# Side-chain replacements in a minibinder for mitochondrial single-stranded DNA-binding protein

The target was the mitochondrial single-stranded DNA-binding protein from Pancrustacea.

Target sequence: MQHTRRMLNPLLTGLRNLPARGATTTTAAAPAKVEKTVNTVTILGRVGADPQLRGSQEHPVVTFSVATHTNYKYENGDWAQRTDWHRVVVFKPNLRDTVLEYLKKGQRTMVQGKITYGEITDQQGNQKTSTSIIADDVLFFRDANN

Starting binder: QSIDEILDVGLPPNLEGIKQRALDLGRRKTDLSDEEILRLLKEKVIEMFRSLRPVAPYLTEEDRESVLRQLRRYAKQFDDEESFERIGRELFQ

Backbone model:
């Protein structure tokens, strides 16, 4: 069983009378058998900016964003478009190198991976929920002259 | 195990160097022959193209043309037109 401290925060409250909710941390010995679950996400969209290398030299990651669009029609006949930006994080070393070298702003891509939730601290010191897709695979589309 | 990591190179379109990069990594990190590495790479590439099946209806005409061009190039690189033509039919028929 893999356990990563970056994705799991213990509930830090000492207040027994208040329920606190956050990422659940499992610190006990691994159970003998774990029920299987499925966590899979597929998105197809366009890359917002060139991918960036982030993290430490010991634990590098590559990140990029993918835009998707949803069109919907109101009852009055008007149309609206919503654009959502999905943060993609690539840990796999060889996939990370491929993405960093070849994926460029504006390219169509399909990403398959898992959705994850973490916490980030903004510039004012507030903790906010961060949603990311941990990439298992990235498929690139190129323009005709590539 | 380490083979899976080597084969997790992504699927950039029509890059002629993908075979050579896989061979270079395979020689440095495994005991497998070049033929074994290329066979496994072909199987991974086929799997990657098949993964487009759920999104095939949402591909633009430009996307579809790009995929068909990639399939033809990989068919040539692996000398296996039948496998890659079958994928094209599976995705777009």
């Amino acid at each position: 069983m893999q356990h990563t401290r970056r994705m799991l925060n213990p509930l830090l409250t000492g207040l027994r009378n208040l329920p606190a909710r956050g990422a659940t941390t499992t610190t006990a010995a691994a159970p003998a058998k774990v029920e299987k679950t499925v966590n899979t996400v597929t998105i197809l969209g366009r890359v917002g900016a060139d991918p960036q290398l982030r993290g430490s030299q010991e634990h590098p990651v590559v990140t990029f964003s993918v835009a998707t669009h949803t069109n919907y029609k109101y009852e009055n006949g008007d149309w609206a478009q919503r654009t959502d930006w999905h943060r993609v994080v690539v840990f796999k070393p060889n996939l990370r190198d491929t993405v960093l070298e070849y994926l460029k702003k504006g390219q169509r891509t399909m990403v398959q991976g898992k959705i994850t939730y973490g916490e980030i601290t903004d510039q004012q010191g507030n903790q906010k929920t961060s949603t990311s897709i941990i990439a298992d695979d990235v498929l690139f589309f190129r323009d005709a002259n590539n | 195990q380490s083979i899976d990591e080597i084969l997790d190179v992504g699927l950039p379109p029509n890059l002629e160097g993908i075979k050579q990069r896989a061979l270079d990594l395979g020689r440095r990190k495994t005991d497998l022959s070049d033929e074994e590495i290329l066979r496994l790479l072909k199987e991974k590439v086929i799997e990657m193209f098949r993964s487009l099946r759920p999104v095939a209806p949402y591909l633009t005409e430009e996307d579809r043309e790009s995929v068909l061009r990639q399939l033809r190039r990989y068919a040539k690189q692996f000398d296996d037109e039948e496998s890659f033509e079958r994928i094209g039919r599976e995705l777009f028929q």

All complex structures and effects on binding were computed, not measured.

(1) M48L replaced a methionine in binder helix 3 that lay against the target strand residues Asp137 and Leu139. For this variant, predicted binding improved. Leu48 kept both contacts, so its shorter, less flexible side chain may have filled the same space more economically. The variant became the template, the design on which further replacements were made.

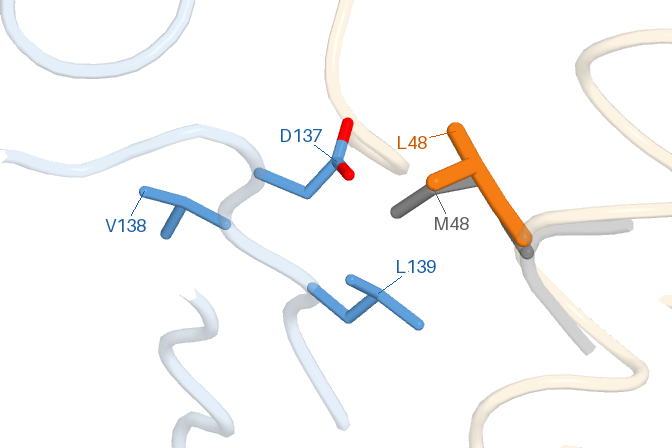
M48L beside target Asp137, Val138 and Leu139, with the old side chain gray, the new one orange and target residues blue. The close-ups each come from a single predicted structure, whose polar contacts are dashed; the text goes by what most predictions agree on, which may be fewer bonds.

(2) S51I replaced a helix 3 serine that grazed target Met110, Gln112 and Leu139. So edited, the binder was expected to bind less strongly. Ile51 reached target Met110, Gln112 and Asp137, but a branched hydrocarbon may have crowded the two polar residues. The template was retained.

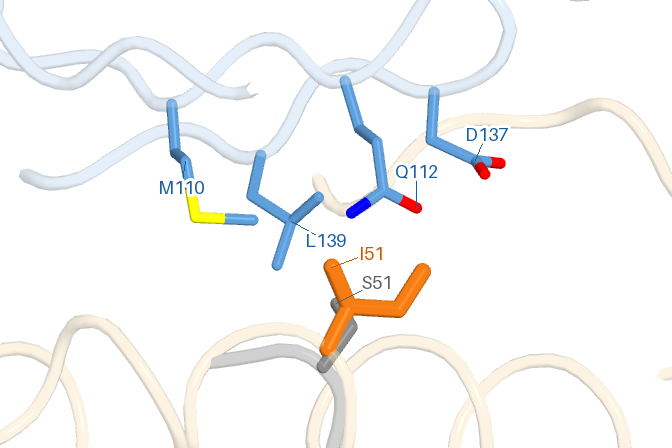
S51I with target Met110, Gln112, Asp137 and Leu139.

(3) P54L replaced a helix 3 proline that had no steady contact with the target. The replacement was predicted to help binding. Leu54 only brushed target Thr42 and Gln112, so the benefit may have come from removing a proline, which cannot donate a helical backbone hydrogen bond. This variant became the template.

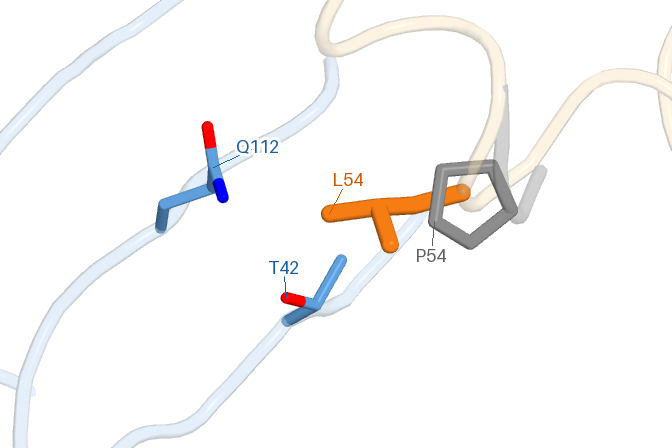
P54L with target Thr42 and Gln112.

(4) D8S replaced an aspartate in the binder's first loop that formed a salt bridge with target Lys92 and a backbone hydrogen bond with target Leu95. Against the template, the variant roughly tied on predicted affinity. Ser8 kept the backbone bond and hydrogen-bonded to Lys92, while binder Asp4 took up a salt bridge to that lysine. A small polar residue apparently sufficed, but Asp8 was retained.

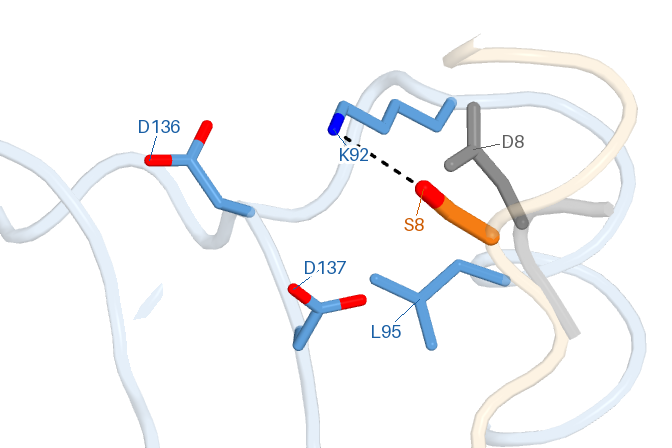
D8S with target Lys92, Leu95, Asp136 and Asp137.

(5) R69M replaced a helix 4 arginine that rested against target Ala144. Predicted binding persisted essentially unchanged. Met69 made no steady target contact, suggesting that the arginine's contact was worth little. The replacement was not kept.

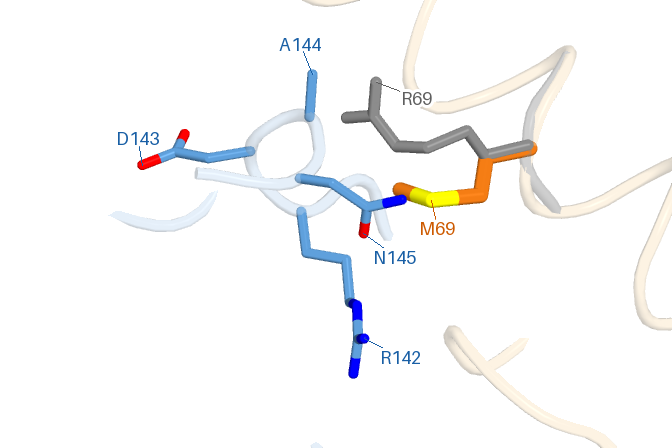
R69M with target Arg142, Asp143, Ala144 and Asn145.

(6) L54A shortened the binder leucine that brushed target Thr42 and Gln112. The edited binder was expected to bind about as strongly. Ala54 had no steady target contact, supporting the inference that losing proline had mattered more than gaining leucine. Leu54 stayed in the template.

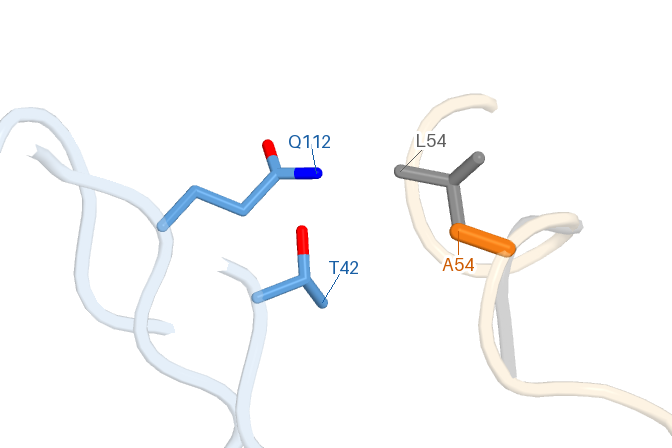
L54A with target Thr42 and Gln112.

(7) D8F replaced the loop aspartate that paired with target Lys92 and bonded to the backbone of target Leu95. The replacement was predicted to hurt binding severely. Phe8 lay against Leu95 but made neither polar interaction, and binder Arg21 lost its hold on target Asp97 and the Asn94 backbone. Since serine had been tolerated, the likely problem was a bulky, nonpolar ring rather than the missing charge. The variant was dropped.

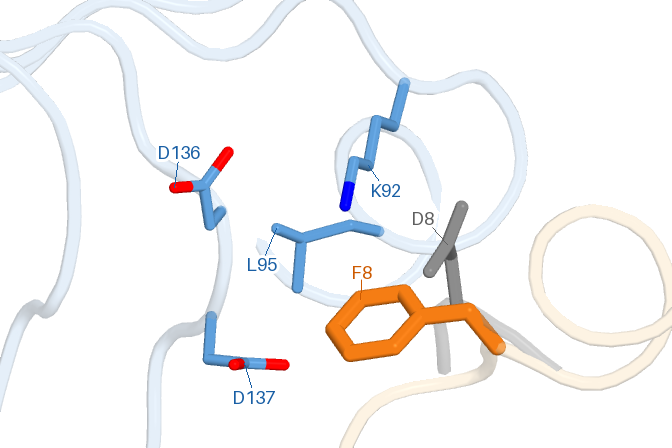
D8F with target Lys92, Leu95, Asp136 and Asp137.

(8) R21Y replaced a helix 2 arginine that hydrogen-bonded to target Asn94 and Thr98, touched Asp97 and formed a salt bridge with Glu101. The variant lost heavily to the template on predicted affinity. Tyr21 made no steady target contact, the binder shifted, and its Asp8 separated from target Lys92. A rigid, neutral ring probably could not substitute for a flexible cation with several hydrogen-bond donors along this acidic helix. Arg21 was retained.

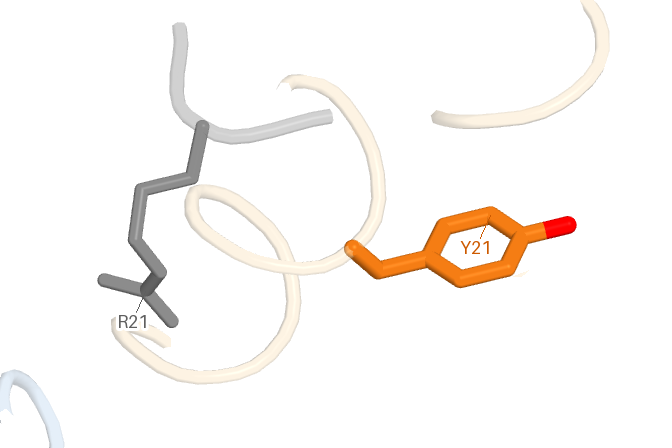
R21Y with the old binder laid onto the new pose and no target residue close enough to be drawn.

(9) E5D and S66R were made together. Binder Glu5, in helix 1, grazed target Pro93 and Asn94, while Ser66, in helix 4, bonded to the backbone of target Arg142 and touched Asp143. Predicted binding deteriorated. Asp5 only grazed Asn94, whereas Arg66 kept the backbone bond and added contacts that included a salt bridge to Asp143. Elsewhere, binder Leu11 lost its backbone bonds to target Val138 and Phe140. The effects of the two replacements could not be separated, and neither was kept.

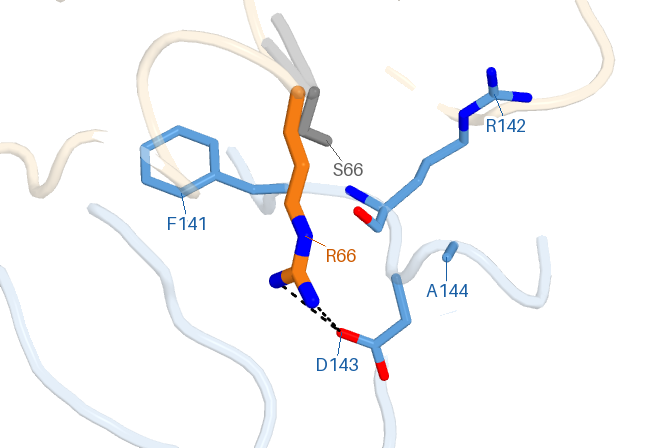
S66R with target Phe141, Arg142, Asp143 and Ala144.

(10) K44E reversed the charge of a helix 3 lysine that lightly touched target Asp137, its salt-bridge partner in the starting design. So edited, the binder was expected to bind far less strongly. It adopted a different pose, with Glu44 against Leu11 near the target's N-terminus. Repulsion from target Asp137 plausibly disfavored the original arrangement. The template was retained.

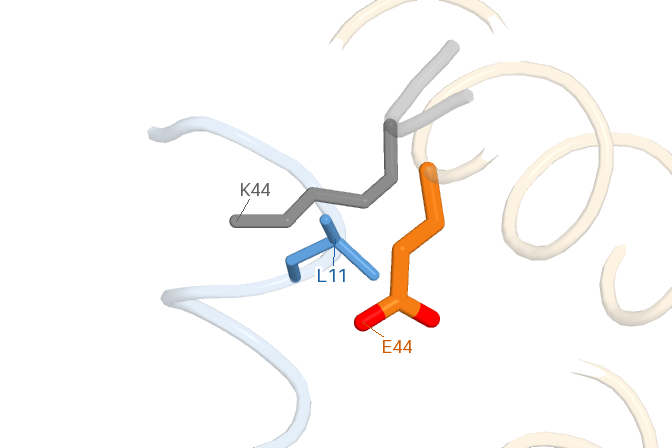
K44E with target Leu11, the old binder laid onto the new pose.

(11) L52H and D63N were combined. Binder Leu52, in helix 3, sat against target Met110, Leu139 and Phe141, while Asp63, in helix 4, formed a salt bridge with target Arg108 and touched Phe141. The pair was predicted to hurt binding severely, and the binder could not be placed reliably on the target. A polar ring on a hydrophobic patch, the loss of a charge pair, or both could have been responsible. The variant was dropped.

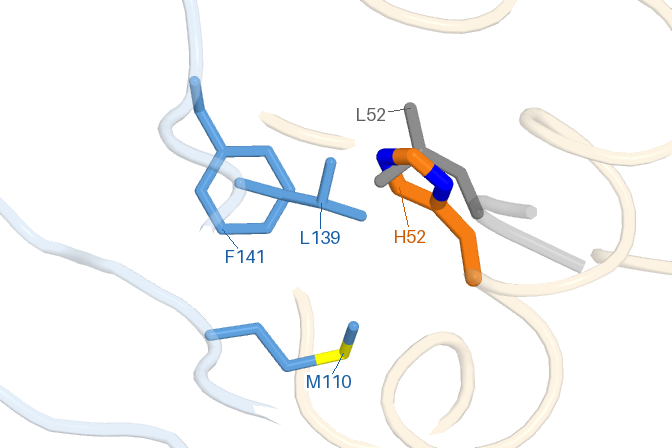
L52H with target Met110, Leu139 and Phe141.

(12) P12L and N14S altered the binder's first loop, where Pro12 contacted target Thr98, Tyr102 and Phe140, and Asn14 contacted Tyr102. The variant lost to the template on predicted affinity. Leu12 kept Thr98 and Tyr102 but not Phe140, Ser14 made no steady contact, and binder Arg21 lost its hydrogen bonds to target Asn94. The loop may have become looser and fitted less well, though neither replacement was isolated. Both were discarded.

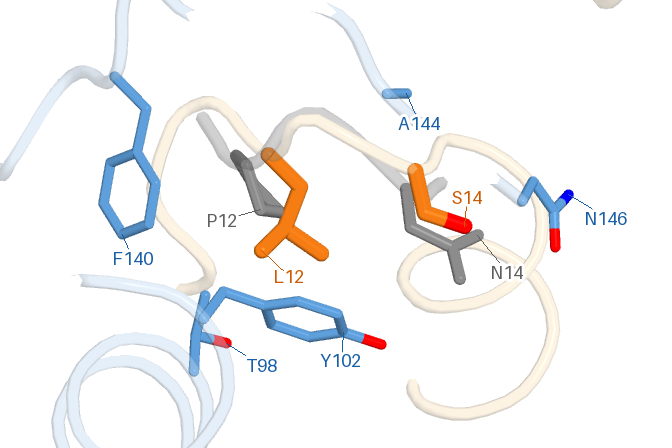
P12L and N14S with target Thr98, Tyr102, Phe140, Ala144 and Asn146.

(13) E5R and D63E replaced the binder glutamate that grazed target Pro93 and Asn94 and the aspartate that engaged target Arg108 and Phe141. For this variant, predicted binding deteriorated. Arg5 made a backbone hydrogen bond to Asn94 and Glu63 kept both partners, but binder Asp8 lost its salt bridge with target Lys92. A positive charge near that lysine or a longer acid at position 63 might have disturbed the fit. The template was unchanged.

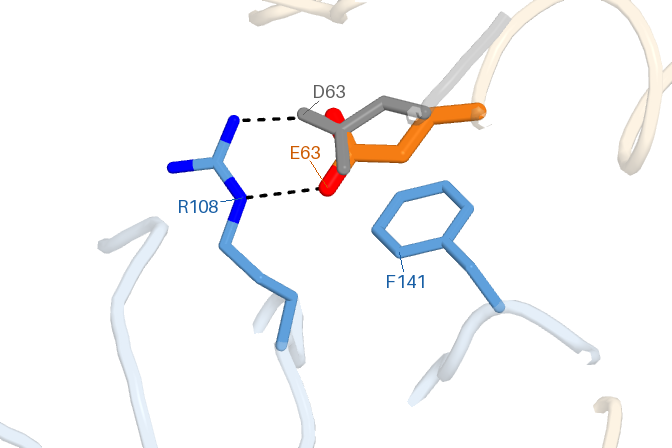
D63E with target Arg108 and Phe141.

(14) R69K exchanged the binder arginine beside target Ala144 for another cation. The edited binder was expected to bind about as strongly. Like methionine, lysine made no steady target contact, again suggesting a peripheral position. Arg69 was retained.

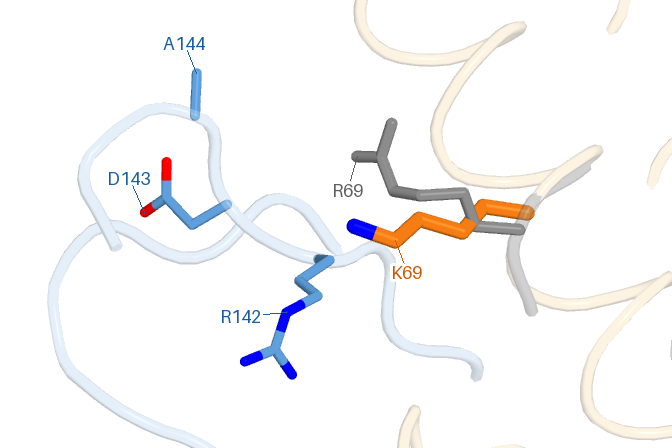
R69K with target Arg142, Asp143 and Ala144.

(15) V9Y and S66N were combined. Binder Val9, in the first loop, made a backbone hydrogen bond to target Thr98, and Ser66 engaged target Arg142 and Asp143. The pair was predicted to leave binding about the same. Tyr9 kept the backbone bond and also lay against target Asn94, hydrogen-bonding to it, while Asn66 traded the serine's contacts for one with target Phe141. Gains and losses may have cancelled, and neither replacement was kept.

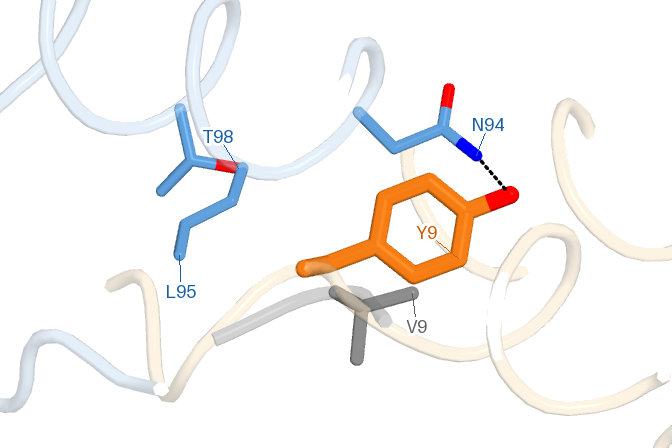
V9Y with target Asn94, Leu95 and Thr98, the old binder laid onto the new pose.

(16) E5D and V9F replaced the binder glutamate near target Pro93 and Asn94 and the valine whose backbone bonded to target Thr98. Against the template, the variant won on predicted affinity. Asp5 formed a salt bridge with target Lys92, and Phe9 covered Asn94 while keeping the Thr98 bond. These additions may have secured the binder's N-terminal region, although neither could be credited alone. The gain came despite the loss of binder Leu11's backbone bonds to target Val138 and Phe140. This variant became the template.

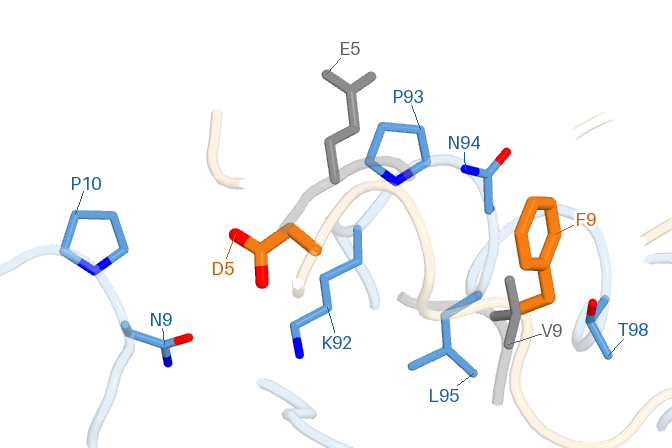
V9F and E5D with target Asn9, Pro10, Lys92, Pro93, Asn94, Leu95 and Thr98.

(17) E47I replaced a helix 3 glutamate that had no steady target contact. Predicted binding persisted largely unchanged. Ile47 likewise found no partner, so its added hydrophobic surface probably went unused. The replacement was not kept.

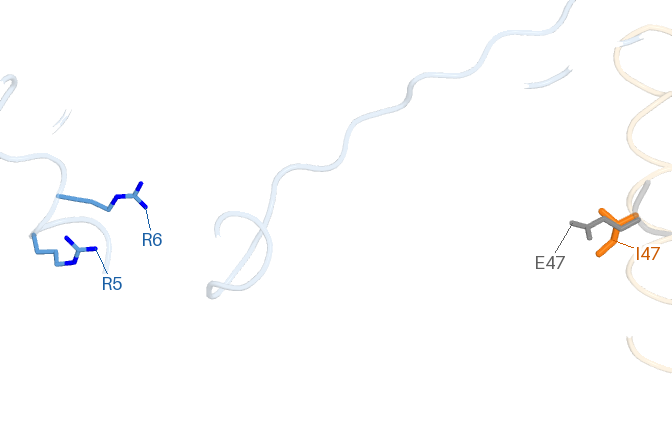
E47I with target Arg5 and Arg6.

(18) R53D reversed the charge of a helix 3 arginine that also lacked a steady target contact. So edited, the binder was expected to bind about as strongly. Asp53 remained unengaged, suggesting that charge mattered little there. The template was retained.

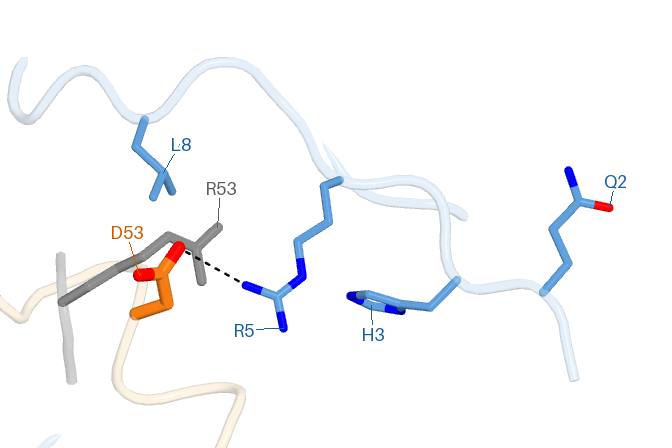
R53D with target Gln2, His3, Arg5 and Leu8.

The best design was variant 16, which carried E5D, V9F, M48L and P54L. Its predicted binding was far better than that of the starting binder, and its interface was modelled with confidence.

Final binder: QSIDDILDFGLPPNLEGIKQRALDLGRRKTDLSDEEILRLLKEKVIELFRSLRLVAPYLTEEDRESVLRQLRRYAKQFDDEESFERIGRELFQ

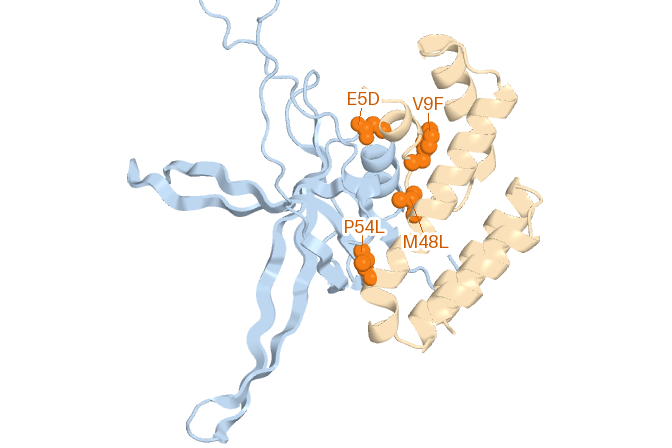
The final complex, with the target pale blue, the binder pale orange and side chains that differ from the start shown as orange spheres.

On the target's strands, the predictions favored nonpolar coverage of Leu44, Met110, Leu139 and Phe141, supplied by binder Leu48, Leu52, Val55, Leu59 and Val67. Beside this patch they favored serine over isoleucine at binder position 51, and leucine or alanine over proline at 54. The best design also paired binder Asp63 with target Arg108.

Along the target's Lys92 loop and adjoining helix, the predictions favored a small polar residue at binder position 8, arginine at 21, and Asp5 together with Phe9. Binder Pro12 and Pro13 covered target Tyr102, while positions 47, 53 and 69 tolerated the replacements tried.

The predictions most strongly disfavored phenylalanine at binder position 8, tyrosine at 21, glutamate at 44 near target Asp137, and the combination of His52 with Asn63. Extra contacts, as made by Ile51 and Arg66, did not by themselves signal better predicted binding.